The surface this nanobody covers is a mostly helical, acidic face of a MarR family transcriptional regulator from Eubacteriales, with hydrophobic side chains exposed among the carboxylates. All structures and binding outcomes here are computed, not measured.

Target: MKNYSSDNIGYLINKASRSLRWQLNKSLEKYNITSTQWSVLKDLNILSEKNRNQEATPAAIANRLNMDRPTMSGVMNRLVKNGWIKTETNPGDKRSQIINLTDKSKDVLFELEALSDEILIQALKEFETEEKEILKGLLIRIIDNLT

Starting nanobody: QVQLVESGGGSVQAGGSLRLSCAASGNFRSIFILGWFRQAPGKEREGVAALLVETGKTYYADSVKGRFTVSLDNAKNTVYLQMNSLKPEDTALYYCAAANSLKGRRWSSESLYNYWGQGTQVTVSA

Modelled complex:
């Protein structure tokens, strides 16, 4: 049964979000990546795309993700061991490391981004372009009001 | 069935700019990624740039990052490759490509793409 007319907007937003994430979660499990590890990989990818690799230190990542330092250290060790990231000495501060994505990580990031795009194409099937733009604008306003 | 037609190729001096266009026609509804490839004489064809259609996420080869920009005009079903700061090593036949299913893990893999244009020549002189 697919009648949602009586559900409140908050419930509908949460249900749509969970539905979109279900497919991504299956892929994370397939690669044996925890959600915490995934958050680190995404943070690194954003920095790489913006040419901000000098901000890819364990301390900075932990701060951006609200993660304590012992947890970050454990996550980093597992990501290195499993070939998801690699480290190099920080030329600006030799007491710290710069964290880089491996090609393995870049491939998995692309796969999950492409899957998300395919899921969105299906989720927005038969939407007019104007409807998509209105929806995006409304979602941005909600986010702005709450942050 | 999707048809891809490239245009905008030509000759330019090093440091110059060109904009390639790829007009897509036919059943475009299931296309999720559009890409640009190039093949220099005696070389294998290589991925240059790609764009996810719905989210707009872009990918670039390291050799062109910061110089090339891929974009999509949804109203015209046309993908563009803006090429700035061109170098002689950018000389190649440039192809537009598209895919309607994810069959690989790499945006730059030819095997991901099942629709191809015939190519447009770009020549960059020293």
């Amino acid at each position: 049964m697919k009648n949602y007319s009586s559900d409140n907007i908050g419930y509908l937003i949460n249900k749509a979000s969970r539905s979109l994430r279900w497919q991504l979660n299956k892929s994370l499990e397939k690669y044996n990546i925890t959600s915490t590890q995934w958050s680190v990989l995404k943070d690194l990818n954003i920095l790489s795309e913006k040419n901000r690799n000098q901000e890819a230190t364990p301390a900075a990542i932990a701060n951006r993700l609200n993660m304590d330092r012992p947890t970050m250290s454990g996550v980093m060790n597992r990501l290195v061991k499993n070939g998801w990231i690699k480290t190099e000495t920080n030329p600006g501060d030799k007491r710290s490391q710069i964290i880089n994505l491996t090609d393995k990580s870049k491939d998995v990031l692309f796969e999950l981004e492409a899957l998300s795009d395919e899921i969105l194409i299906q989720a927005l099937k038969e939407f007019e372009t104007e409807e998509k733009e209105i929806l995006k604008g409304l979602l941005i306003r909600i986010i702005d009001n709450l942050t | 069935q999707v048809q891809l037609v490239e245009s905008g190729g030509g000759s330019v001096q090093a440091g110059g700019s060109l904009r390639l266009s790829c007009a897509a026609s036919g059943n475009f509804r299931s296309i999720f990624i559009l890409g640009w490839f190039r093949q220099a004489p005696g070389k294998e064809r290589e991925g240059v740039a790609a764009l996810l259609v719905e989210t707009g996420k872009t990918y670039y080869a390291d050799s062109v990052k910061g110089r090339f920009t891929v974009s999509l005009d949804n109203a015209k079903n046309t993908v563009y490759l803006q090429m700035n700061s061109l170098k002689p090593e950018d000389t190649a036949l440039y192809y537009c490509a598209a895919a309607n299913s994810l069959k690989g893990r790499r945006w730059s893999s030819e095997s991901l793409y099942n629709y191809w244009g015939q190519g447009t020549q770009v020549t960059v002189s020293a």

Numbering runs sequentially along each chain, without an antibody scheme. Each mutant is made from, and compared with, the best design so far, called the parent.

## Mutant 1: positions 32 and 53

Tyrosine in place of Phe32 (CDR1), with isoleucine in place of Val53 (CDR2), gives a poorer predicted binder. Phe32 rests against the target's Ala114 and Glu118, while Val53 only grazes its Asp117. The mutant cannot be placed reliably, and neither replacement can be blamed alone.

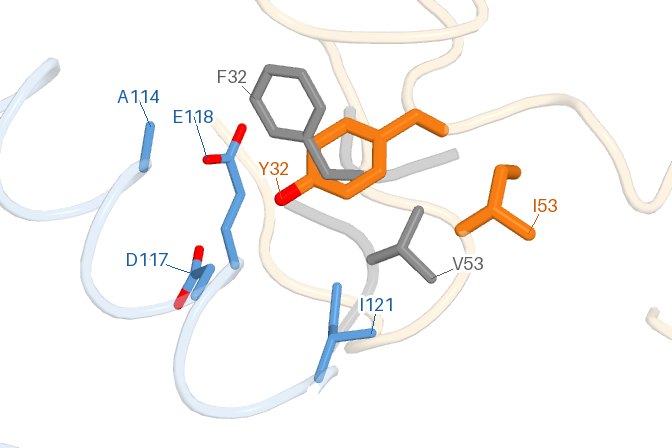
Tyrosine in place of Phe32 and isoleucine in place of Val53, with old side chains gray, new ones orange, and target Ala114, Asp117, Glu118 and Ile121 blue. Each close-up shows one of several predicted models, with close polar atoms joined by dashes; the text counts only contacts that most of the models share.

## Mutant 2: positions 31 and 106

With proline in place of Ile31 (CDR1) and valine in place of Arg106 (CDR3), the design underperforms in silico. Its binding geometry is uncertain. Valine cannot keep arginine's salt bridge to target Asp107, though proline could also distort CDR1.

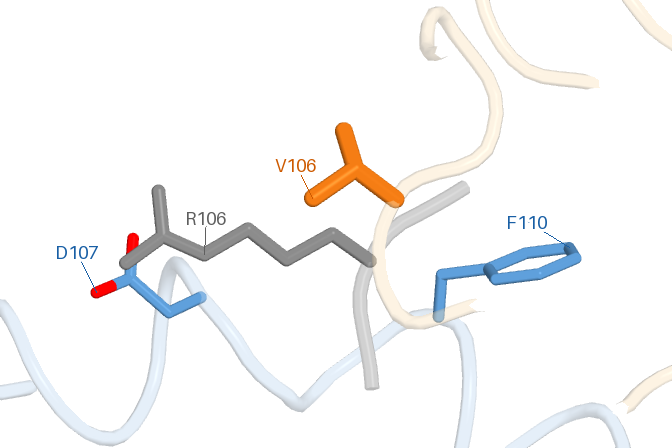
Valine in place of Arg106, beside target Asp107 and Phe110.

## Mutant 3: position 32

Tryptophan in place of Phe32 is inferior by the score. No dependable complex emerges, but the larger ring may fit poorly against the target's Ala114 and Glu118.

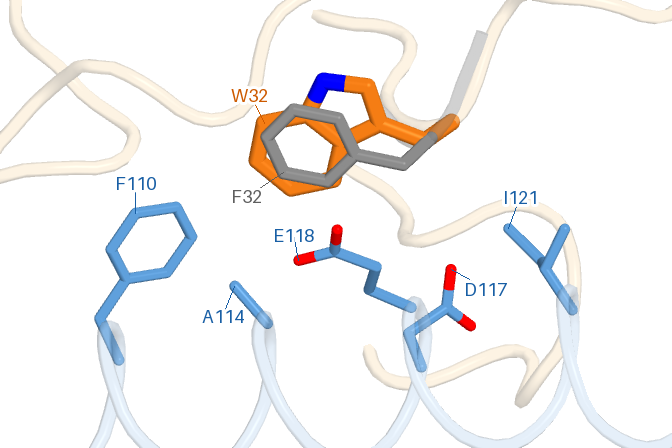
Tryptophan in place of Phe32, near target Ala114, Glu118 and Ile121.

## Mutant 4: positions 55 and 101

Serine in place of Thr55 (CDR2) and lysine in place of Ser101 (CDR3) make a better predicted binder, and both carry forward. Serine keeps the backbone and side-chain hydrogen bonds to target Asp117, while shedding threonine's packing against it. Residue 101 only skims target Glu118 either way, but neighbouring binder Leu102 now reaches target Leu115. Which replacement helps is unresolved.

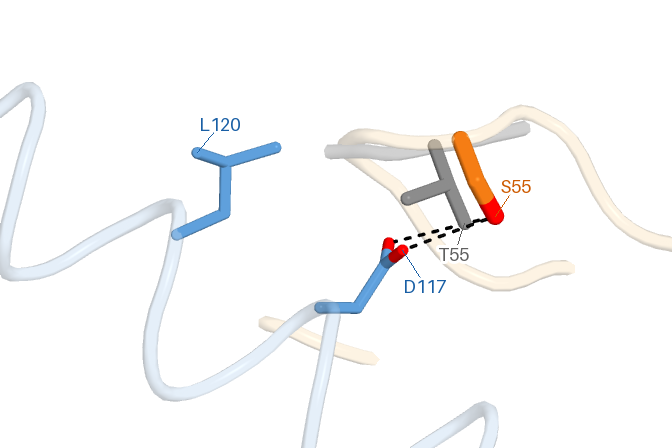
Serine in place of Thr55, with target Asp117 and Leu120.

## Mutant 5: positions 33 and 112

The mutant with alanine in place of Ile33 (CDR1) and proline in place of Leu112 (CDR3) is expected to be a much weaker binder. Both original side chains lie against target Phe110. Stripping hydrophobic cover from that ring is a plausible cause, although there is no trustworthy model of the new interface.

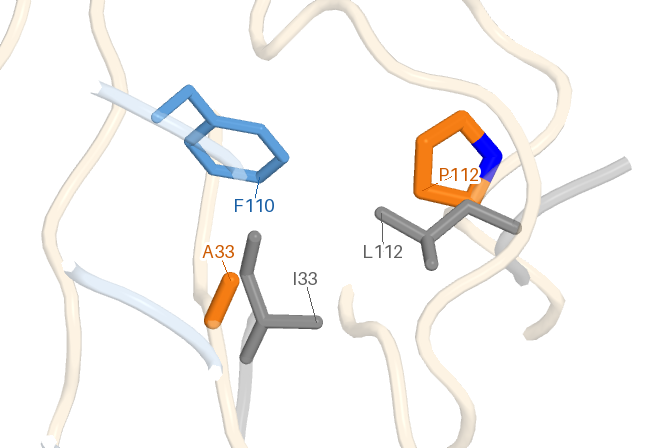
Alanine in place of Ile33 and proline in place of Leu112, around target Phe110.

## Mutant 6: positions 54 and 106

Tyrosine in place of both Glu54 (CDR2) and Arg106 underperforms in silico. Tyr54 lies along target Asp117, Leu120 and Leu124 but gives up the salt bridge to Lys132. Tyr106 still touches target Asp107, without pairing charges. Binder Arg105 also loses target Tyr31 and Glu111, so the aromatic packing apparently fails to repay the lost polar interactions.

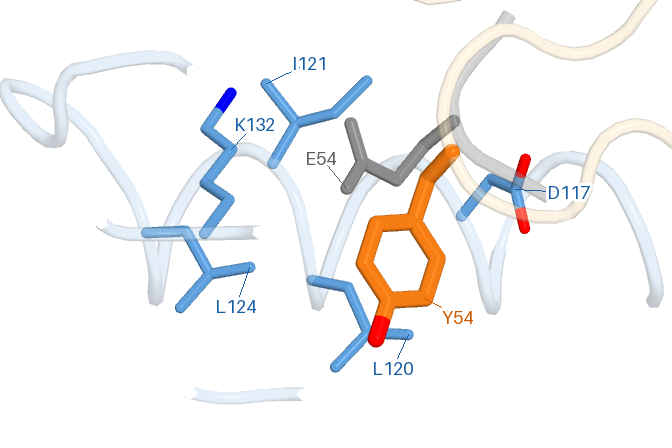
Tyrosine in place of Glu54, among target Asp117, Leu120, Ile121, Leu124 and Lys132.

## Mutant 7: position 53

Tyrosine in place of Val53 is about level by the score, so the parent stays. Either side chain merely brushes target Asp117, which may be why the extra bulk is tolerated.

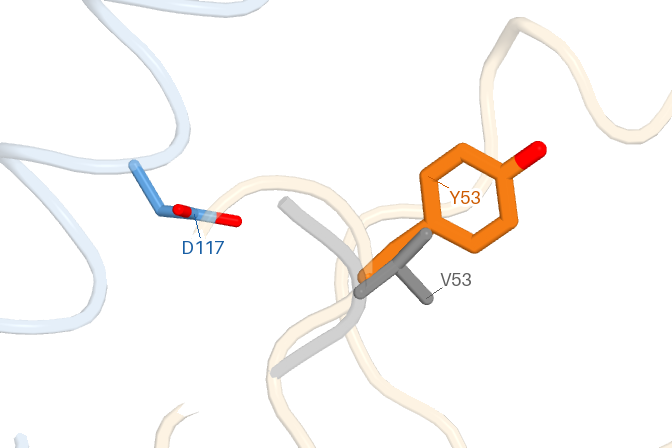
Tyrosine in place of Val53, near target Asp117.

## Mutant 8: position 31

Leucine in place of Ile31 leaves predicted binding essentially unchanged and is not kept. Isoleucine hardly reaches target Ile121 and leucine finds no lasting partner, suggesting a peripheral position.

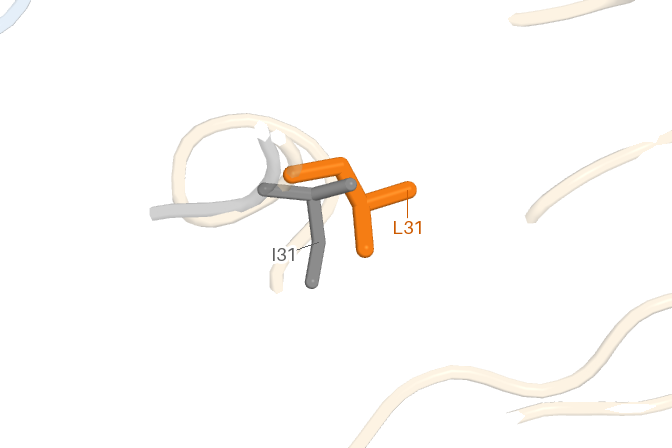
Leucine in place of Ile31, with no target residue close enough to draw.

## Mutant 9: position 59

Lysine in place of Tyr59 (CDR2) outperforms the parent in silico and is adopted. Tyrosine's hydrogen bond to target Glu113 goes, but lysine still leans on target Phe110, now joined by binder Ala50, Leu52 and Lys57. Meanwhile, binder Glu54 loses its backbone hydrogen bond to target Asp117 and its salt bridge to Lys132, and binder Lys57 its bridge to Glu113. Fuller enclosure of the ring, perhaps helped by positive charge near an acidic surface, seems to outweigh those losses.

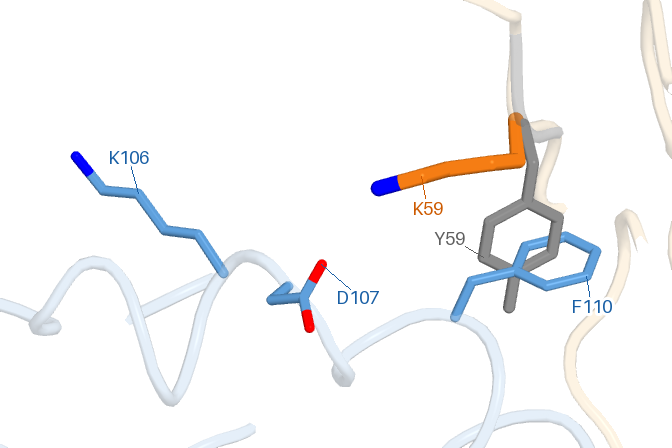
Lysine in place of Tyr59, with the old binder laid onto the new pose, beside target Lys106, Asp107 and Phe110.

## Mutant 10: position 50

Asparagine in place of Ala50 (CDR2) yields a far poorer predicted binder. The alanine methyl sits against target Phe110, where a larger, polar amide would probably lack both room and hydrogen-bond partners. The mutant's own placement is too uncertain to confirm this.

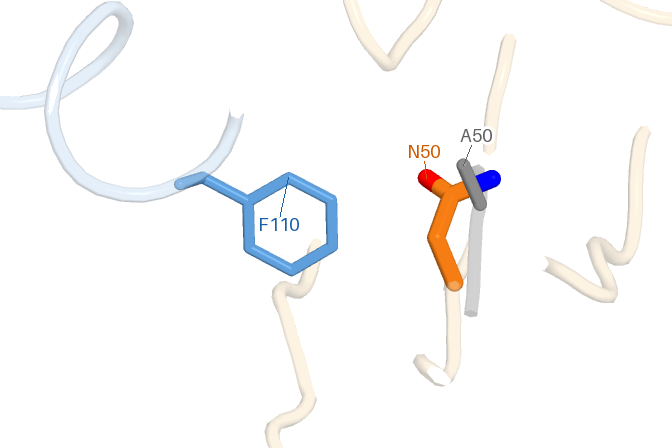
Asparagine in place of Ala50, next to target Phe110.

## Mutant 11: position 32

With isoleucine in place of Phe32, the design is expected to be a stronger binder and becomes the parent. The side chain keeps target Glu118 and trades Ala114 for Ile121, while binder Leu102 also settles against Glu118. A compact, branched hydrophobe seems to fit this stretch of helix better than a ring.

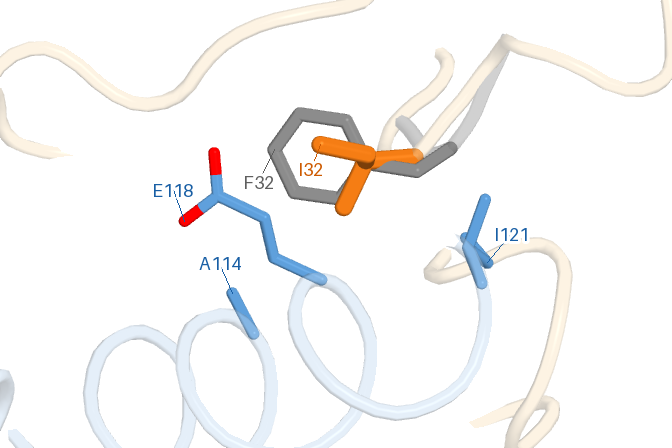
Isoleucine in place of Phe32, with target Ala114, Glu118 and Ile121.

## Mutant 12: position 32

Tryptophan in place of Ile32 is far inferior by the score. Isoleucine's fit against target Glu118 and Ile121 gives way to a complex that cannot be modelled with confidence. As in mutant 3, excess bulk is a likely reason.

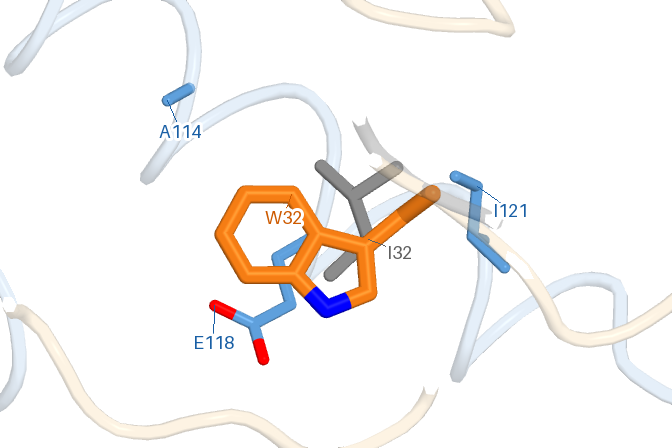
Tryptophan in place of Ile32, with target Ala114, Glu118 and Ile121.

## Mutant 13: position 50

Tryptophan in place of Ala50 makes a poorer predicted binder. The indole meets target Phe110, but binder Ile33 loses that ring, and binder Arg106 loses its hydrogen bond to the target's Asp107 backbone and its packing against Glu111. A new salt bridge from binder Lys59 to Asp107 does not compensate. Tryptophan may suit the hydrophobic setting better than asparagine while still crowding its neighbours.

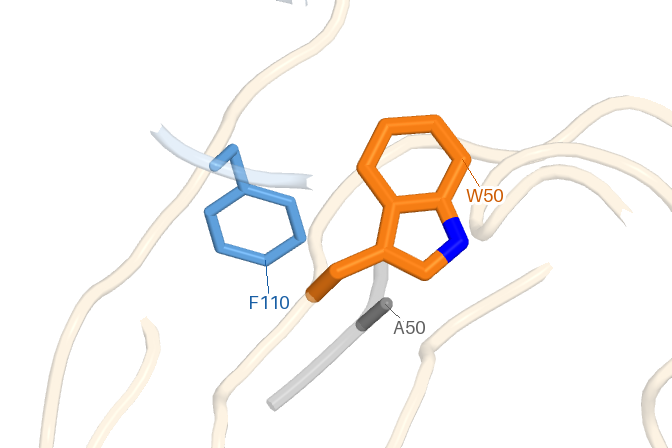
Tryptophan in place of Ala50, next to target Phe110.

## Mutant 14: positions 29 and 54

Lysine in place of Arg29 (CDR1), together with valine in place of Glu54, underperforms in silico. Lysine preserves the salt bridge to target Glu128. The shorter valine keeps target Asp117 and Ile121 but misses Leu120, and binder Leu102 loses its backbone hydrogen bond to Glu118. That hints at position 54 without isolating it.

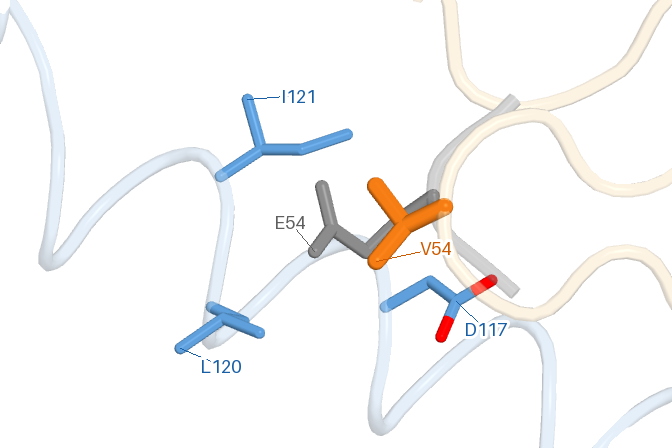
Valine in place of Glu54, near target Asp117, Leu120 and Ile121.

## Mutant 15: position 29

Proline in place of Arg29 performs much like the parent in silico and is not retained. The salt bridge to target Glu128 disappears with nothing in exchange, so this pairing with a target loop probably contributes little.

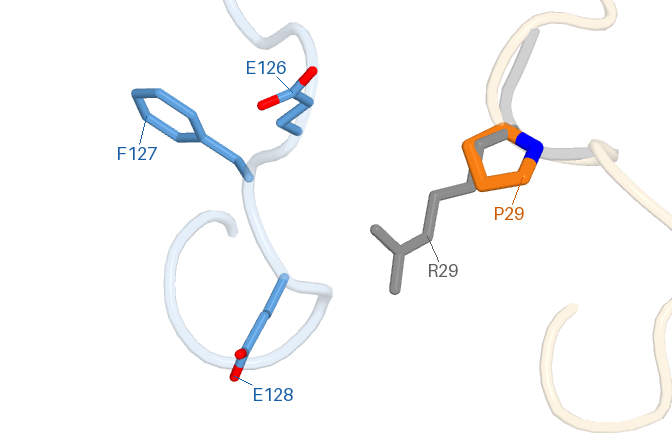
Proline in place of Arg29, near target Glu126, Phe127 and Glu128.

## Mutant 16: position 102

Arginine in place of Leu102 (CDR3) is expected to give a much weaker binder. Leucine nestles among target Ala114, Leu115 and Glu118, with a backbone hydrogen bond to the last. Arginine keeps only Leu115 of these, turning to hydrogen-bond with target Tyr31 and the Glu111 backbone and to pair with Glu111's charge. Binder Ile33 also loses target Phe110, and binder Arg106 loses contacts with Asp107 and Glu111. The new polar bonds apparently cost the surrounding fit.

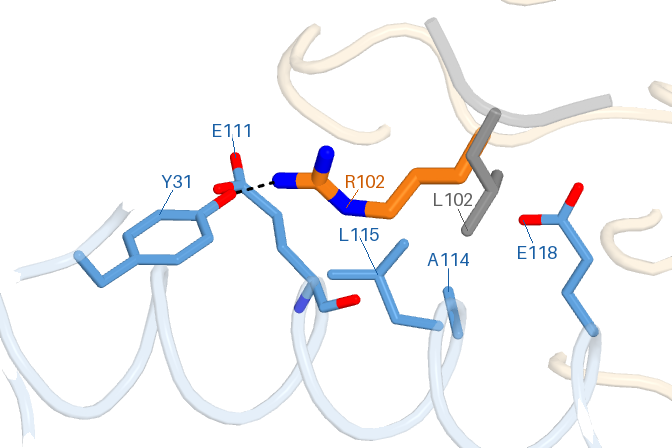
Arginine in place of Leu102, among target Tyr31, Glu111, Ala114, Leu115 and Glu118.

## Mutant 17: position 51

Phenylalanine in place of Leu51 (CDR2) roughly ties by the score, leaving the parent unchanged. Both residues make only glancing contact with target Phe110, so the added ring presumably has little to gain.

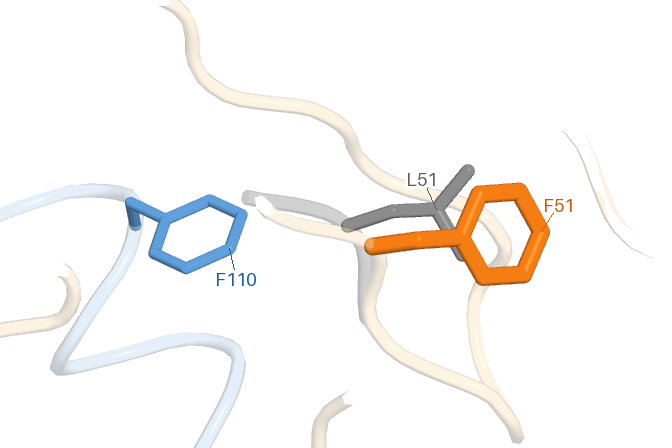
Phenylalanine in place of Leu51, near target Phe110.

## The resulting design

The best design overall is mutant 11, a far better predicted binder than the start, with a confidently modelled interface. It carries Ile32, Ser55, Lys59 and Lys101.

Final nanobody: QVQLVESGGGSVQAGGSLRLSCAASGNFRSIIILGWFRQAPGKEREGVAALLVESGKTKYADSVKGRFTVSLDNAKNTVYLQMNSLKPEDTALYYCAAANKLKGRRWSSESLYNYWGQGTQVTVSA

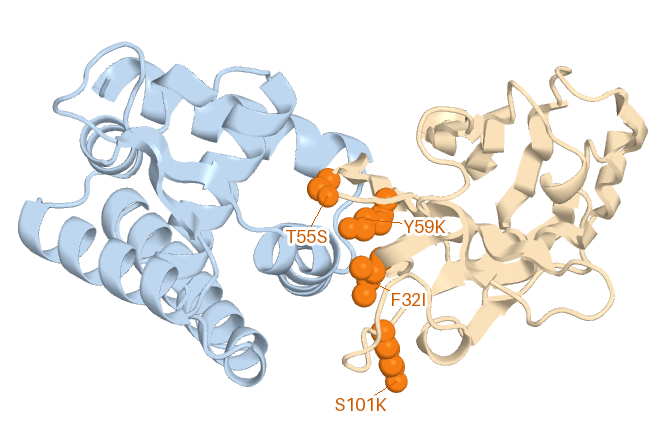
The whole final complex, with the target pale blue, the binder pale orange, and side chains that differ from the start as orange spheres.

## What this target wants

The predictions favor a close enclosure of target Phe110, built from binder Ile33, Leu52, Trp107, the chain of Lys59 and a small alanine at 50. Further along the helix they favor aliphatic side chains: binder Ile32 against target Glu118 and Ile121, and binder Leu102 against Ala114, Leu115 and Glu118.

Around that core, the favored design has binder Ser55 hydrogen-bonding to target Asp117, Glu54 reaching target Leu120, and Arg106 pairing with target Asp107 and Glu111, although these positions change only in double mutants. Binder positions 29, 31, 51 and 53 tolerate the single replacements tried, without benefit.

The predictions argue against tryptophan at 32, polar or bulky residues at 50, and trimming 33 and 112 together. They also disfavor arginine at 102: even on an acidic target, an added salt bridge need not make up for a well-fitted hydrophobe.